The target is the gliding motility-associated lipoprotein GldH from Phocaeicola.

Target sequence: MAANTHIGSLSKQYHLSLLRPVPLDGWDKSDTLVYTLPNSIPTGNYEAEIGIRYQESYPYRDIWLEVSHNTKDTLTYVTDTLQLFLVDEAGNKTGNGLCGLYQCDLPYKASIPIRTEGSARTFRIVHIMTDNPLTGISDIGIRLRKPENQ

Starting nanobody, numbered sequentially along the chain: QVQLQESGGGLVQAGGSLRLSCTTSGFTTDNILLSWFRQAPGEEREFVGAILWGGNYEDYADSVKGRFTISRDNAKNTFYLQMNSLKTEDTAVYYCAARSLGLPISYGAERNEYWGQGTQVTVSS

In silico complex, binder last:
């Protein structure tokens, strides 16, 4: 991809960053966000983060997600339940905000094995908030980075 | 509508074990967080641990991690607190609680919507 070859690069360098928009009329808990890894992603152990872009109007301090992946064994999905906080204890937004829109990258897992090659390797994300459809979320992303000192 | 009732409290010697039960009714969704809290005399109510009713999620306070385990039996509408290696500082009234998933911006204001009556656990030395 027309990659930034050099400087101007942000401090974070992801091997993969996939972002999916949430439907215009809100995110229904039956709407699964599916992220298929390109075949070019090497096997290895990856740090994973969830990217969340949300509106000023989002009414909660947190978001509850189920994240599933079959990256270790394409026949088996591992499902994790996450409570991710978008604000600190004082209620201050912890993401970068501009013009009523905030974005943050939140830790998901320190190490996810990606072992399969040439097979469809996917992440699946749904929300499990009691409030449904969930409004105020504009995009959800999966970001993978291979630790340099591993 | 949602109701919670604890049982299983009692007197136990330090180092012993005890299992508390919380019977639930009235849930209309699986997206409910079920928690245990405790309160010793003169102390603030303290989080012990939580489990997701309809999923695979558990969380524990550091003070009980490795000693306490929460489990559930959805067919019996019951979740449990298994307490092992009990210490005298575990003496408290134990409460089960339930809430929706999603904490309002007003931190702490609507943390738990429903509470049980409490059951006394006394750990003697």
């Amino acid at each position: 991809m027309a990659a930034n070859t050099h400087i101007g690069s942000l401090s974070k360098q992801y091997h993969l960053s996939l972002l999916r928009p949430v439907p215009l009329d809100g995110w229904d808990k039956s709407d699964t966000l599916v992220y298929t890894l390109p075949n070019s992603i090497p096997t290895g152990n990856y740090e994973a983060e969830i990217g969340i872009r949300y509106q000023e109007s989002y009414p909660y301090r947190d978001i509850w997600l189920e994240v599933s992946h079959n990256t270790k064994d394409t026949l088996t999905y591992v499902t994790d339940t996450l409570q991710l906080f978008l604000v600190d204890e004082a209620g201050n937004k912890t993401g970068n905000g501009l013009c009523g829109l905030y974005q943050c990258d939140l830790p998901y897992k320190a190490s996810i094995p990606i072992r399969t090659e040439g097979s469809a390797r996917t992440f699946r994300i749904v929300h499990i908030m009691t409030d449904n459809p969930l409004t105020g979320i504009s995009d959800i992303g999966i970001r993978l980075r291979k630790p340099e000192n591993q | 509508q949602v109701q919670l009732q604890e049982s299983g409290g009692g007197l136990v010697q330090a180092g012993g074990s005890l299992r508390l039960s919380c019977t639930t009714s009235g849930f209309t969704t699986d997206n409910i967080l079920l928690s245990w809290f405790r309160q010793a005399p003169g102390e603030e109510r303290e989080f012990v641990g939580a489990i997701l009713w309809g999923g695979n999620y558990e969380d524990y306070a550091d003070s009980v991690k490795g000693r306490f385990t929460i489990s559930r039996d959805n067919a019996k509408n019951t979740f449990y607190l298994q307490m092992n290696s009990l210490k005298t500082e575990d003496t408290a009234v134990y409460y089960c609680a339930a809430r929706s998933l999603g904490l309002p911006i007003s931190y702490g204001a609507e943390r738990n919507e429903y509470w049980g009556q409490g059951t006394q656990v006394t750990v003697s030395s």

All structures and outcomes here are computed predictions, with nothing measured in a lab.

## Trial 1: Arg99

Mutating the nanobody's arginine 99 to valine is predicted to impair binding severely. This CDR3 arginine only grazes the target's Trp64 and Gln83, yet with valine the nanobody cannot be placed reliably. Such light contacts do not explain the loss; perhaps arginine supports the loop's shape. The starting sequence remains the working design.

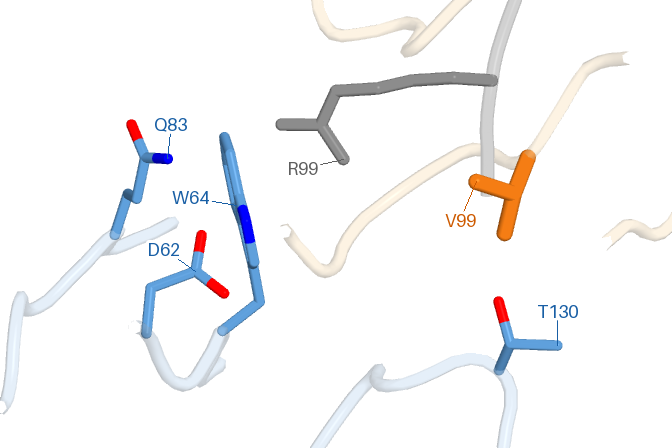
Arginine 99 (old side chain, gray) to valine (new, orange), with the target's Asp62, Trp64, Gln83 and Thr130 in blue. The close-ups each come from a single predicted structure, whose polar contacts are dashed; the text follows the consensus of the predictions, so the two can differ.

## Trial 2: Ser100

Changing serine 100 to tyrosine, also in CDR3, is predicted to improve binding. Both side chains rest against the target's Thr130, and the ring may cover it more fully. The gain comes even though the nanobody's Leu101 loses its contact with target Met129. Tyr100 enters the working design.

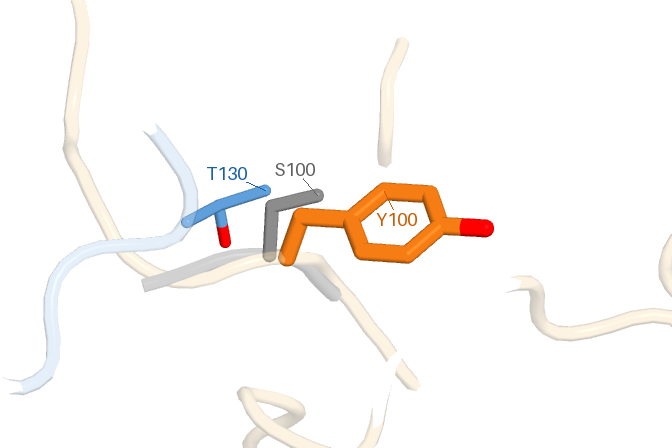
Serine 100 to tyrosine, beside the target's Thr130.

## Trial 3: Pro104

Proline 104 to tryptophan is predicted to destabilize the complex greatly. The CDR3 proline just brushes the target's Pro59, Tyr60 and Arg61, and the mutant has no dependable binding geometry. Proline's rigid ring may hold the neighboring backbone in shape, so its value could exceed its direct contacts. Pro104 stays.

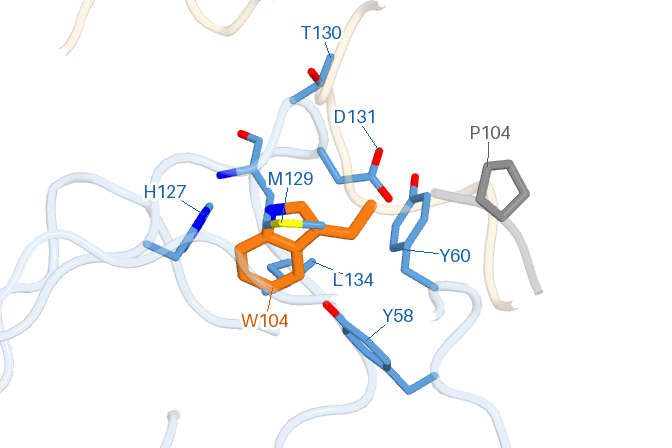
Proline 104 to tryptophan, overlaid on the working design near target Tyr60, Met129 and Thr130.

## Trial 4: Leu101

With leucine 101 changed to glutamine, binding is predicted to be strongly impaired. This CDR3 leucine lies against the target's Trp64 and Ile128. Glutamine still meets Trp64 and hydrogen-bonds to Thr130 through its backbone, but trades Ile128 for Met129.

The whole nanobody also shifts. Its Asn31 gains contact with target Trp64 but loses a backbone hydrogen bond to Thr130, its Arg99 touches and hydrogen-bonds to target Tyr60, and its Leu33 and Leu52 leave Trp64. A polar amide probably suits this hydrophobic patch poorly, and the new contacts do not compensate. Leu101 is retained.

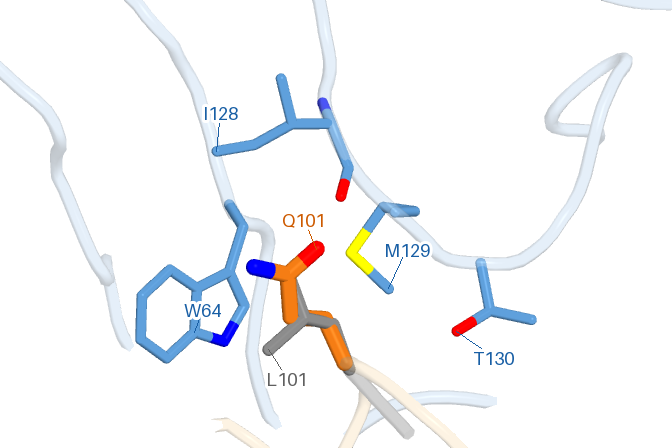
Leucine 101 to glutamine, with target Trp64, Ile128, Met129 and Thr130.

## Trial 5: Tyr57

In CDR2, tyrosine 57 to threonine is predicted to impair binding sharply. The tyrosine leans on the target's Trp64 and Thr81, both in strands, whereas the mutant finds no convincing placement. Threonine probably lacks the reach and flat surface of the ring. The working design keeps Tyr57.

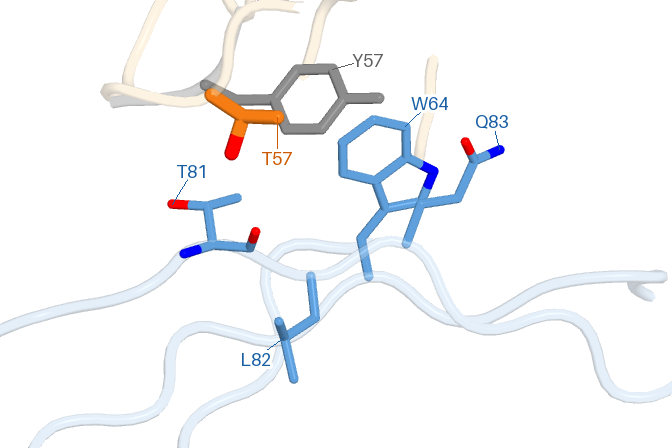
Tyrosine 57 to threonine, overlaid on the working design near target Trp64 and Thr81.

## Trial 6: Leu103

A large destabilization is predicted for leucine 103 to phenylalanine. This CDR3 leucine nestles against the target's Arg61, Asp62 and Phe85, while its backbone hydrogen-bonds to Asp62 and to the backbone of Arg61. With phenylalanine, the arrangement of the complex becomes uncertain. Both residues are hydrophobic, so size or shape is the likelier problem. Leucine stays.

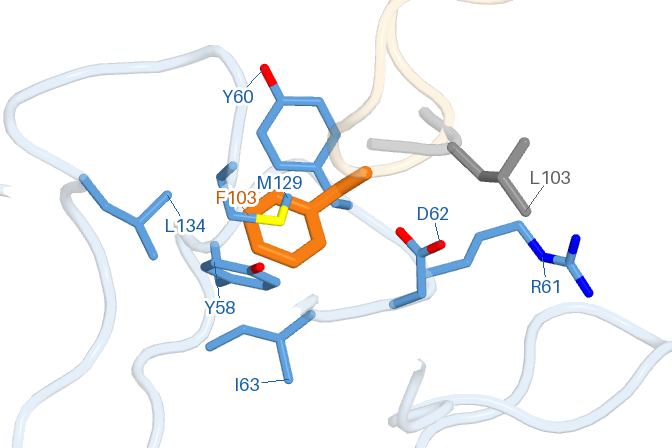
Leucine 103 to phenylalanine, overlaid on the working design near target Tyr60, Arg61 and Asp62.

## Trial 7: Tyr57

Tyrosine 57 to asparagine is predicted to destabilize the complex severely, and is set aside. No reliable structure emerges to show new contacts. A small polar amide seems a poor substitute for an aromatic face against the target's Trp64 and Thr81.

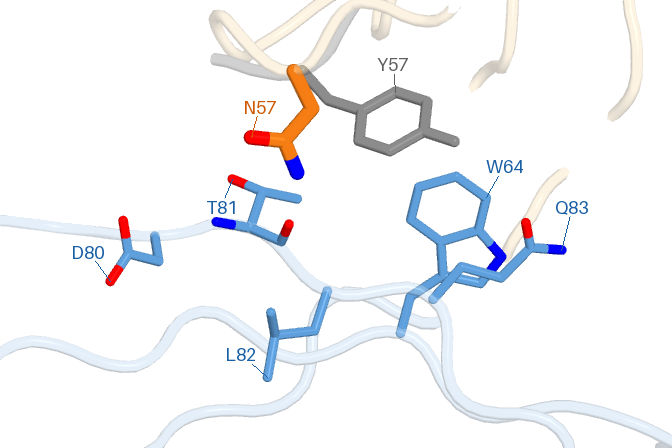
Tyrosine 57 to asparagine, overlaid on the working design near target Trp64 and Thr81.

## Trial 8: Tyr100

Changing tyrosine 100 to leucine is predicted to impair binding greatly. Tyrosine sits against the target's Thr130, but the leucine variant cannot be positioned with confidence. Since even serine was tolerated here, hydrophobic bulk alone is unlikely to explain tyrosine's advantage. Tyr100 remains.

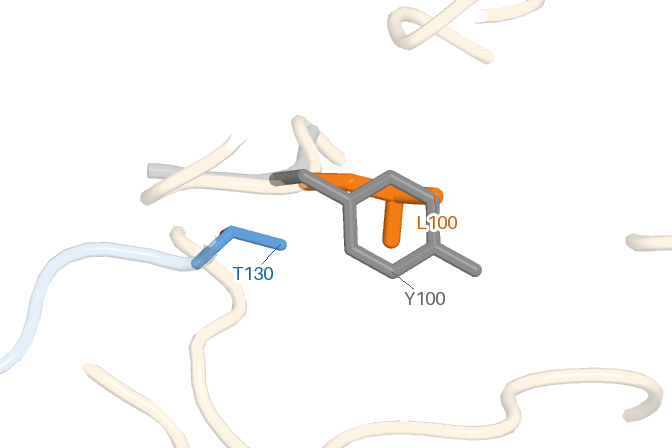
Tyrosine 100 to leucine, overlaid on the working design beside target Thr130.

## Trial 9: Tyr100

Tyrosine 100 to glutamate is predicted to destabilize the complex strongly, and is dropped. A carboxylate replaces the ring that met the target's Thr130, leaving no clear binding mode. Serine and tyrosine share a hydroxyl that leucine and glutamate lack, but the contacts show no role for it, so the preference remains unexplained.

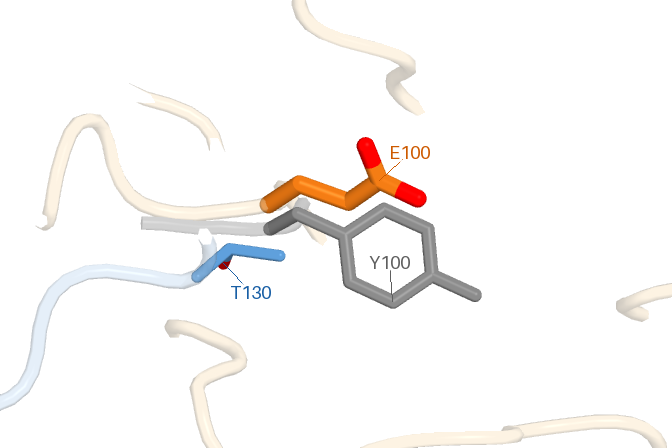
Tyrosine 100 to glutamate, overlaid on the working design beside target Thr130.

## Trial 10: Gly102

Mutating glycine 102 to isoleucine in CDR3 is predicted to impair binding severely. Glycine skims the target's Tyr60, Asp62, Trp64 and Met129; the mutant has no trustworthy placement. There may be no room for a branched side chain, or the loop may need backbone angles that glycine adopts most easily. Gly102 is kept.

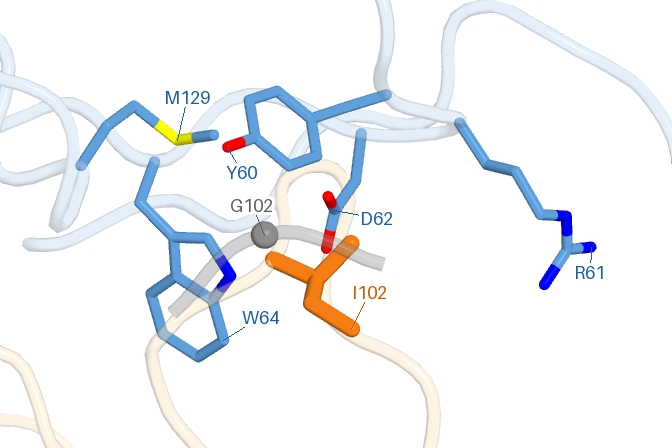
Glycine 102 to isoleucine, overlaid on the working design among target Tyr60, Asp62, Trp64 and Met129.

## Trial 11: Tyr57

For tyrosine 57 to arginine, the prediction is greatly impaired binding, with no settled geometry. Arginine is long, but also flexible and charged. Taken with threonine and asparagine, this suggests that the target's Trp64 and Thr81 favor an aromatic ring over mere reach. The working design is unchanged.

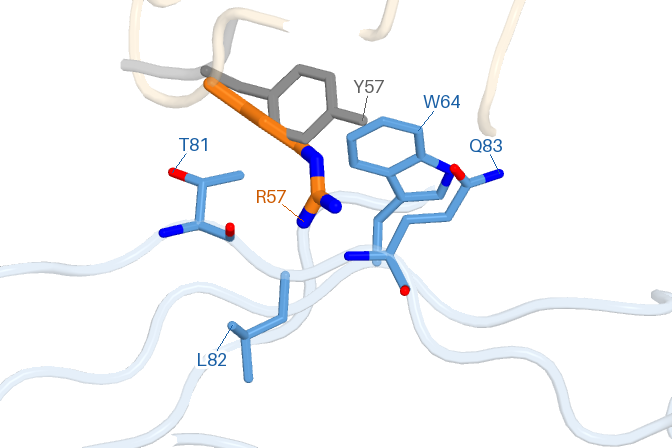
Tyrosine 57 to arginine, overlaid on the working design near target Trp64 and Thr81.

## Trial 12: Pro104

Proline 104 to glutamine is predicted to destabilize the complex sharply. Proline's slight contacts with target Pro59, Tyr60 and Arg61 give way to an uncertain structure. Glutamine and tryptophan differ widely in size and polarity, which points to the lost backbone constraint as a plausible common cause. Proline stays.

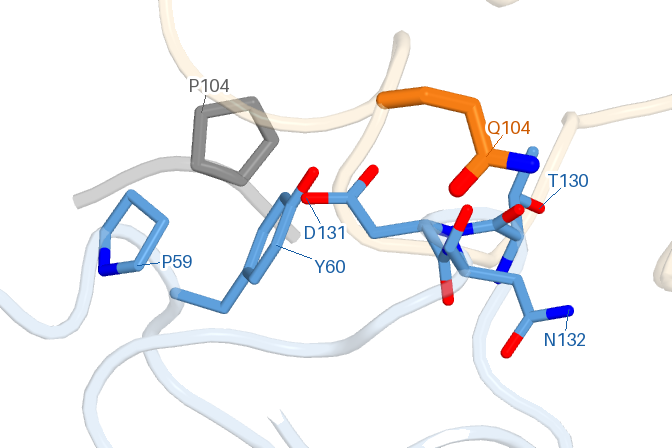
Proline 104 to glutamine, overlaid on the working design near target Pro59, Tyr60 and Thr130.

## Trial 13: Gly102

Changing glycine 102 to arginine is predicted to impair binding strongly, and is not carried forward. The nearby target Asp62 might seem to offer a salt bridge, but no credible complex results. As with isoleucine, crowding or backbone strain may prevent the close approach that glycine allows.

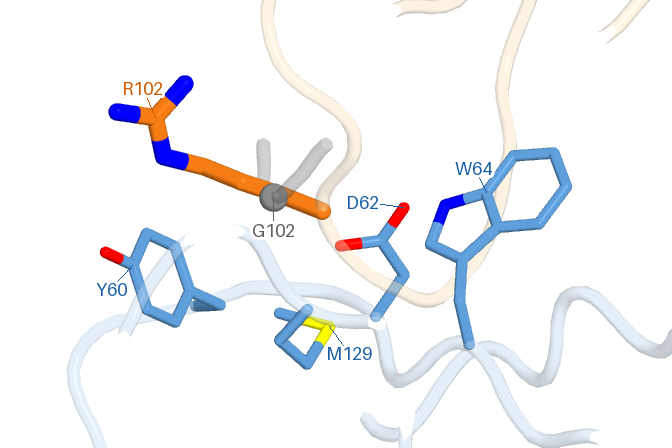
Glycine 102 to arginine, overlaid on the working design among target Tyr60, Asp62, Trp64 and Met129.

## Trial 14: Asn31

In CDR1, asparagine 31 to serine is predicted to stabilize the complex. Asparagine hydrogen-bonds to the target's Lys29 and to the backbone of Ile128 and Met129; it also touches Thr130 and bonds to it through its own backbone. Serine preserves all of this, giving up only asparagine's packing against Met129. The contacts do not explain the gain, though a compact hydroxyl may make these bonds with less strain. Ser31 joins the working design.

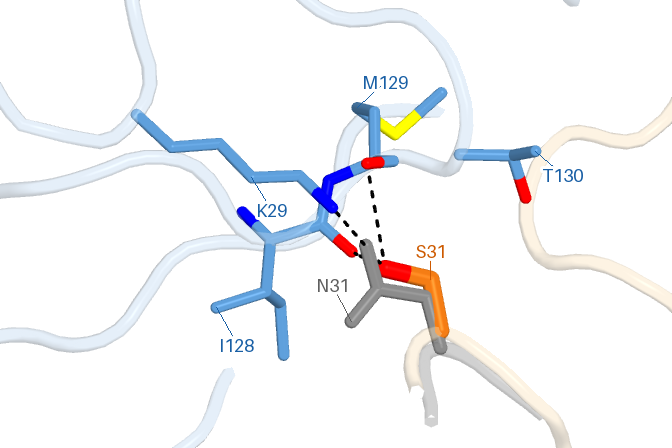
Asparagine 31 to serine, with target Lys29, Ile128, Met129 and Thr130.

## Trial 15: Leu33

Leucine 33 to glutamine is predicted to impair binding greatly. This CDR1 leucine rests on the target's Trp64, and the mutant cannot be placed reliably. As at position 101, a polar amide probably makes a poor partner for the indole ring. Leu33 is retained.

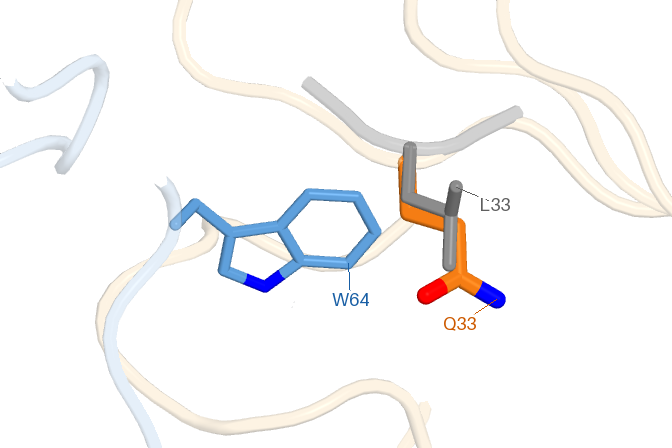
Leucine 33 to glutamine, overlaid on the working design beside target Trp64.

## What GldH wants from a binder

The best design combines serine 100 to tyrosine with asparagine 31 to serine. It is predicted to bind far better than the starting nanobody, with moderate confidence in the modelled interface.

Final sequence: QVQLQESGGGLVQAGGSLRLSCTTSGFTTDSILLSWFRQAPGEEREFVGAILWGGNYEDYADSVKGRFTISRDNAKNTFYLQMNSLKTEDTAVYYCAARYLGLPISYGAERNEYWGQGTQVTVSS

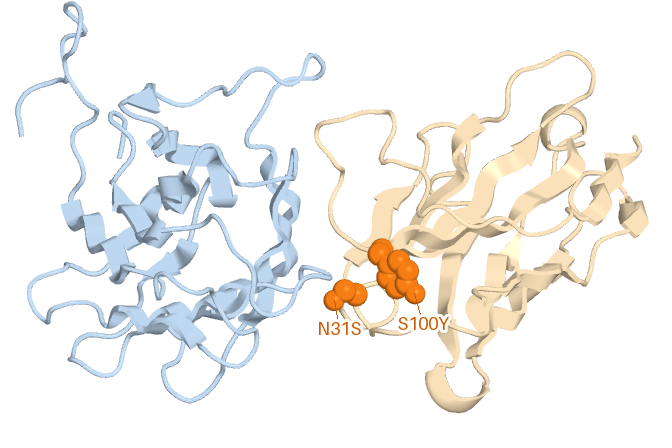
The final complex, with the target pale blue, the nanobody pale orange, and its Ser31 and Tyr100 side chains as orange spheres.

The predictions favor a hydrophobic cluster around the target's Trp64, built from the nanobody's Leu33, Leu52, Leu101 and aromatic Tyr57. Along the target loop from Ile128 to Thr130, they favor a small hydrogen-bonding serine at binder position 31 and tyrosine at 100. The nanobody's Leu103 and Ile105 add aliphatic packing and pair their backbones with target Arg61 and Pro59, respectively.

They also favor keeping the nanobody's Arg99, Gly102 and Pro104, which touch the target only lightly but may shape CDR3. The changes to avoid are glutamine at 33 or 101, polar or charged replacements for the ring at 57, leucine or glutamate at 100, and the bulkier phenylalanine at 103.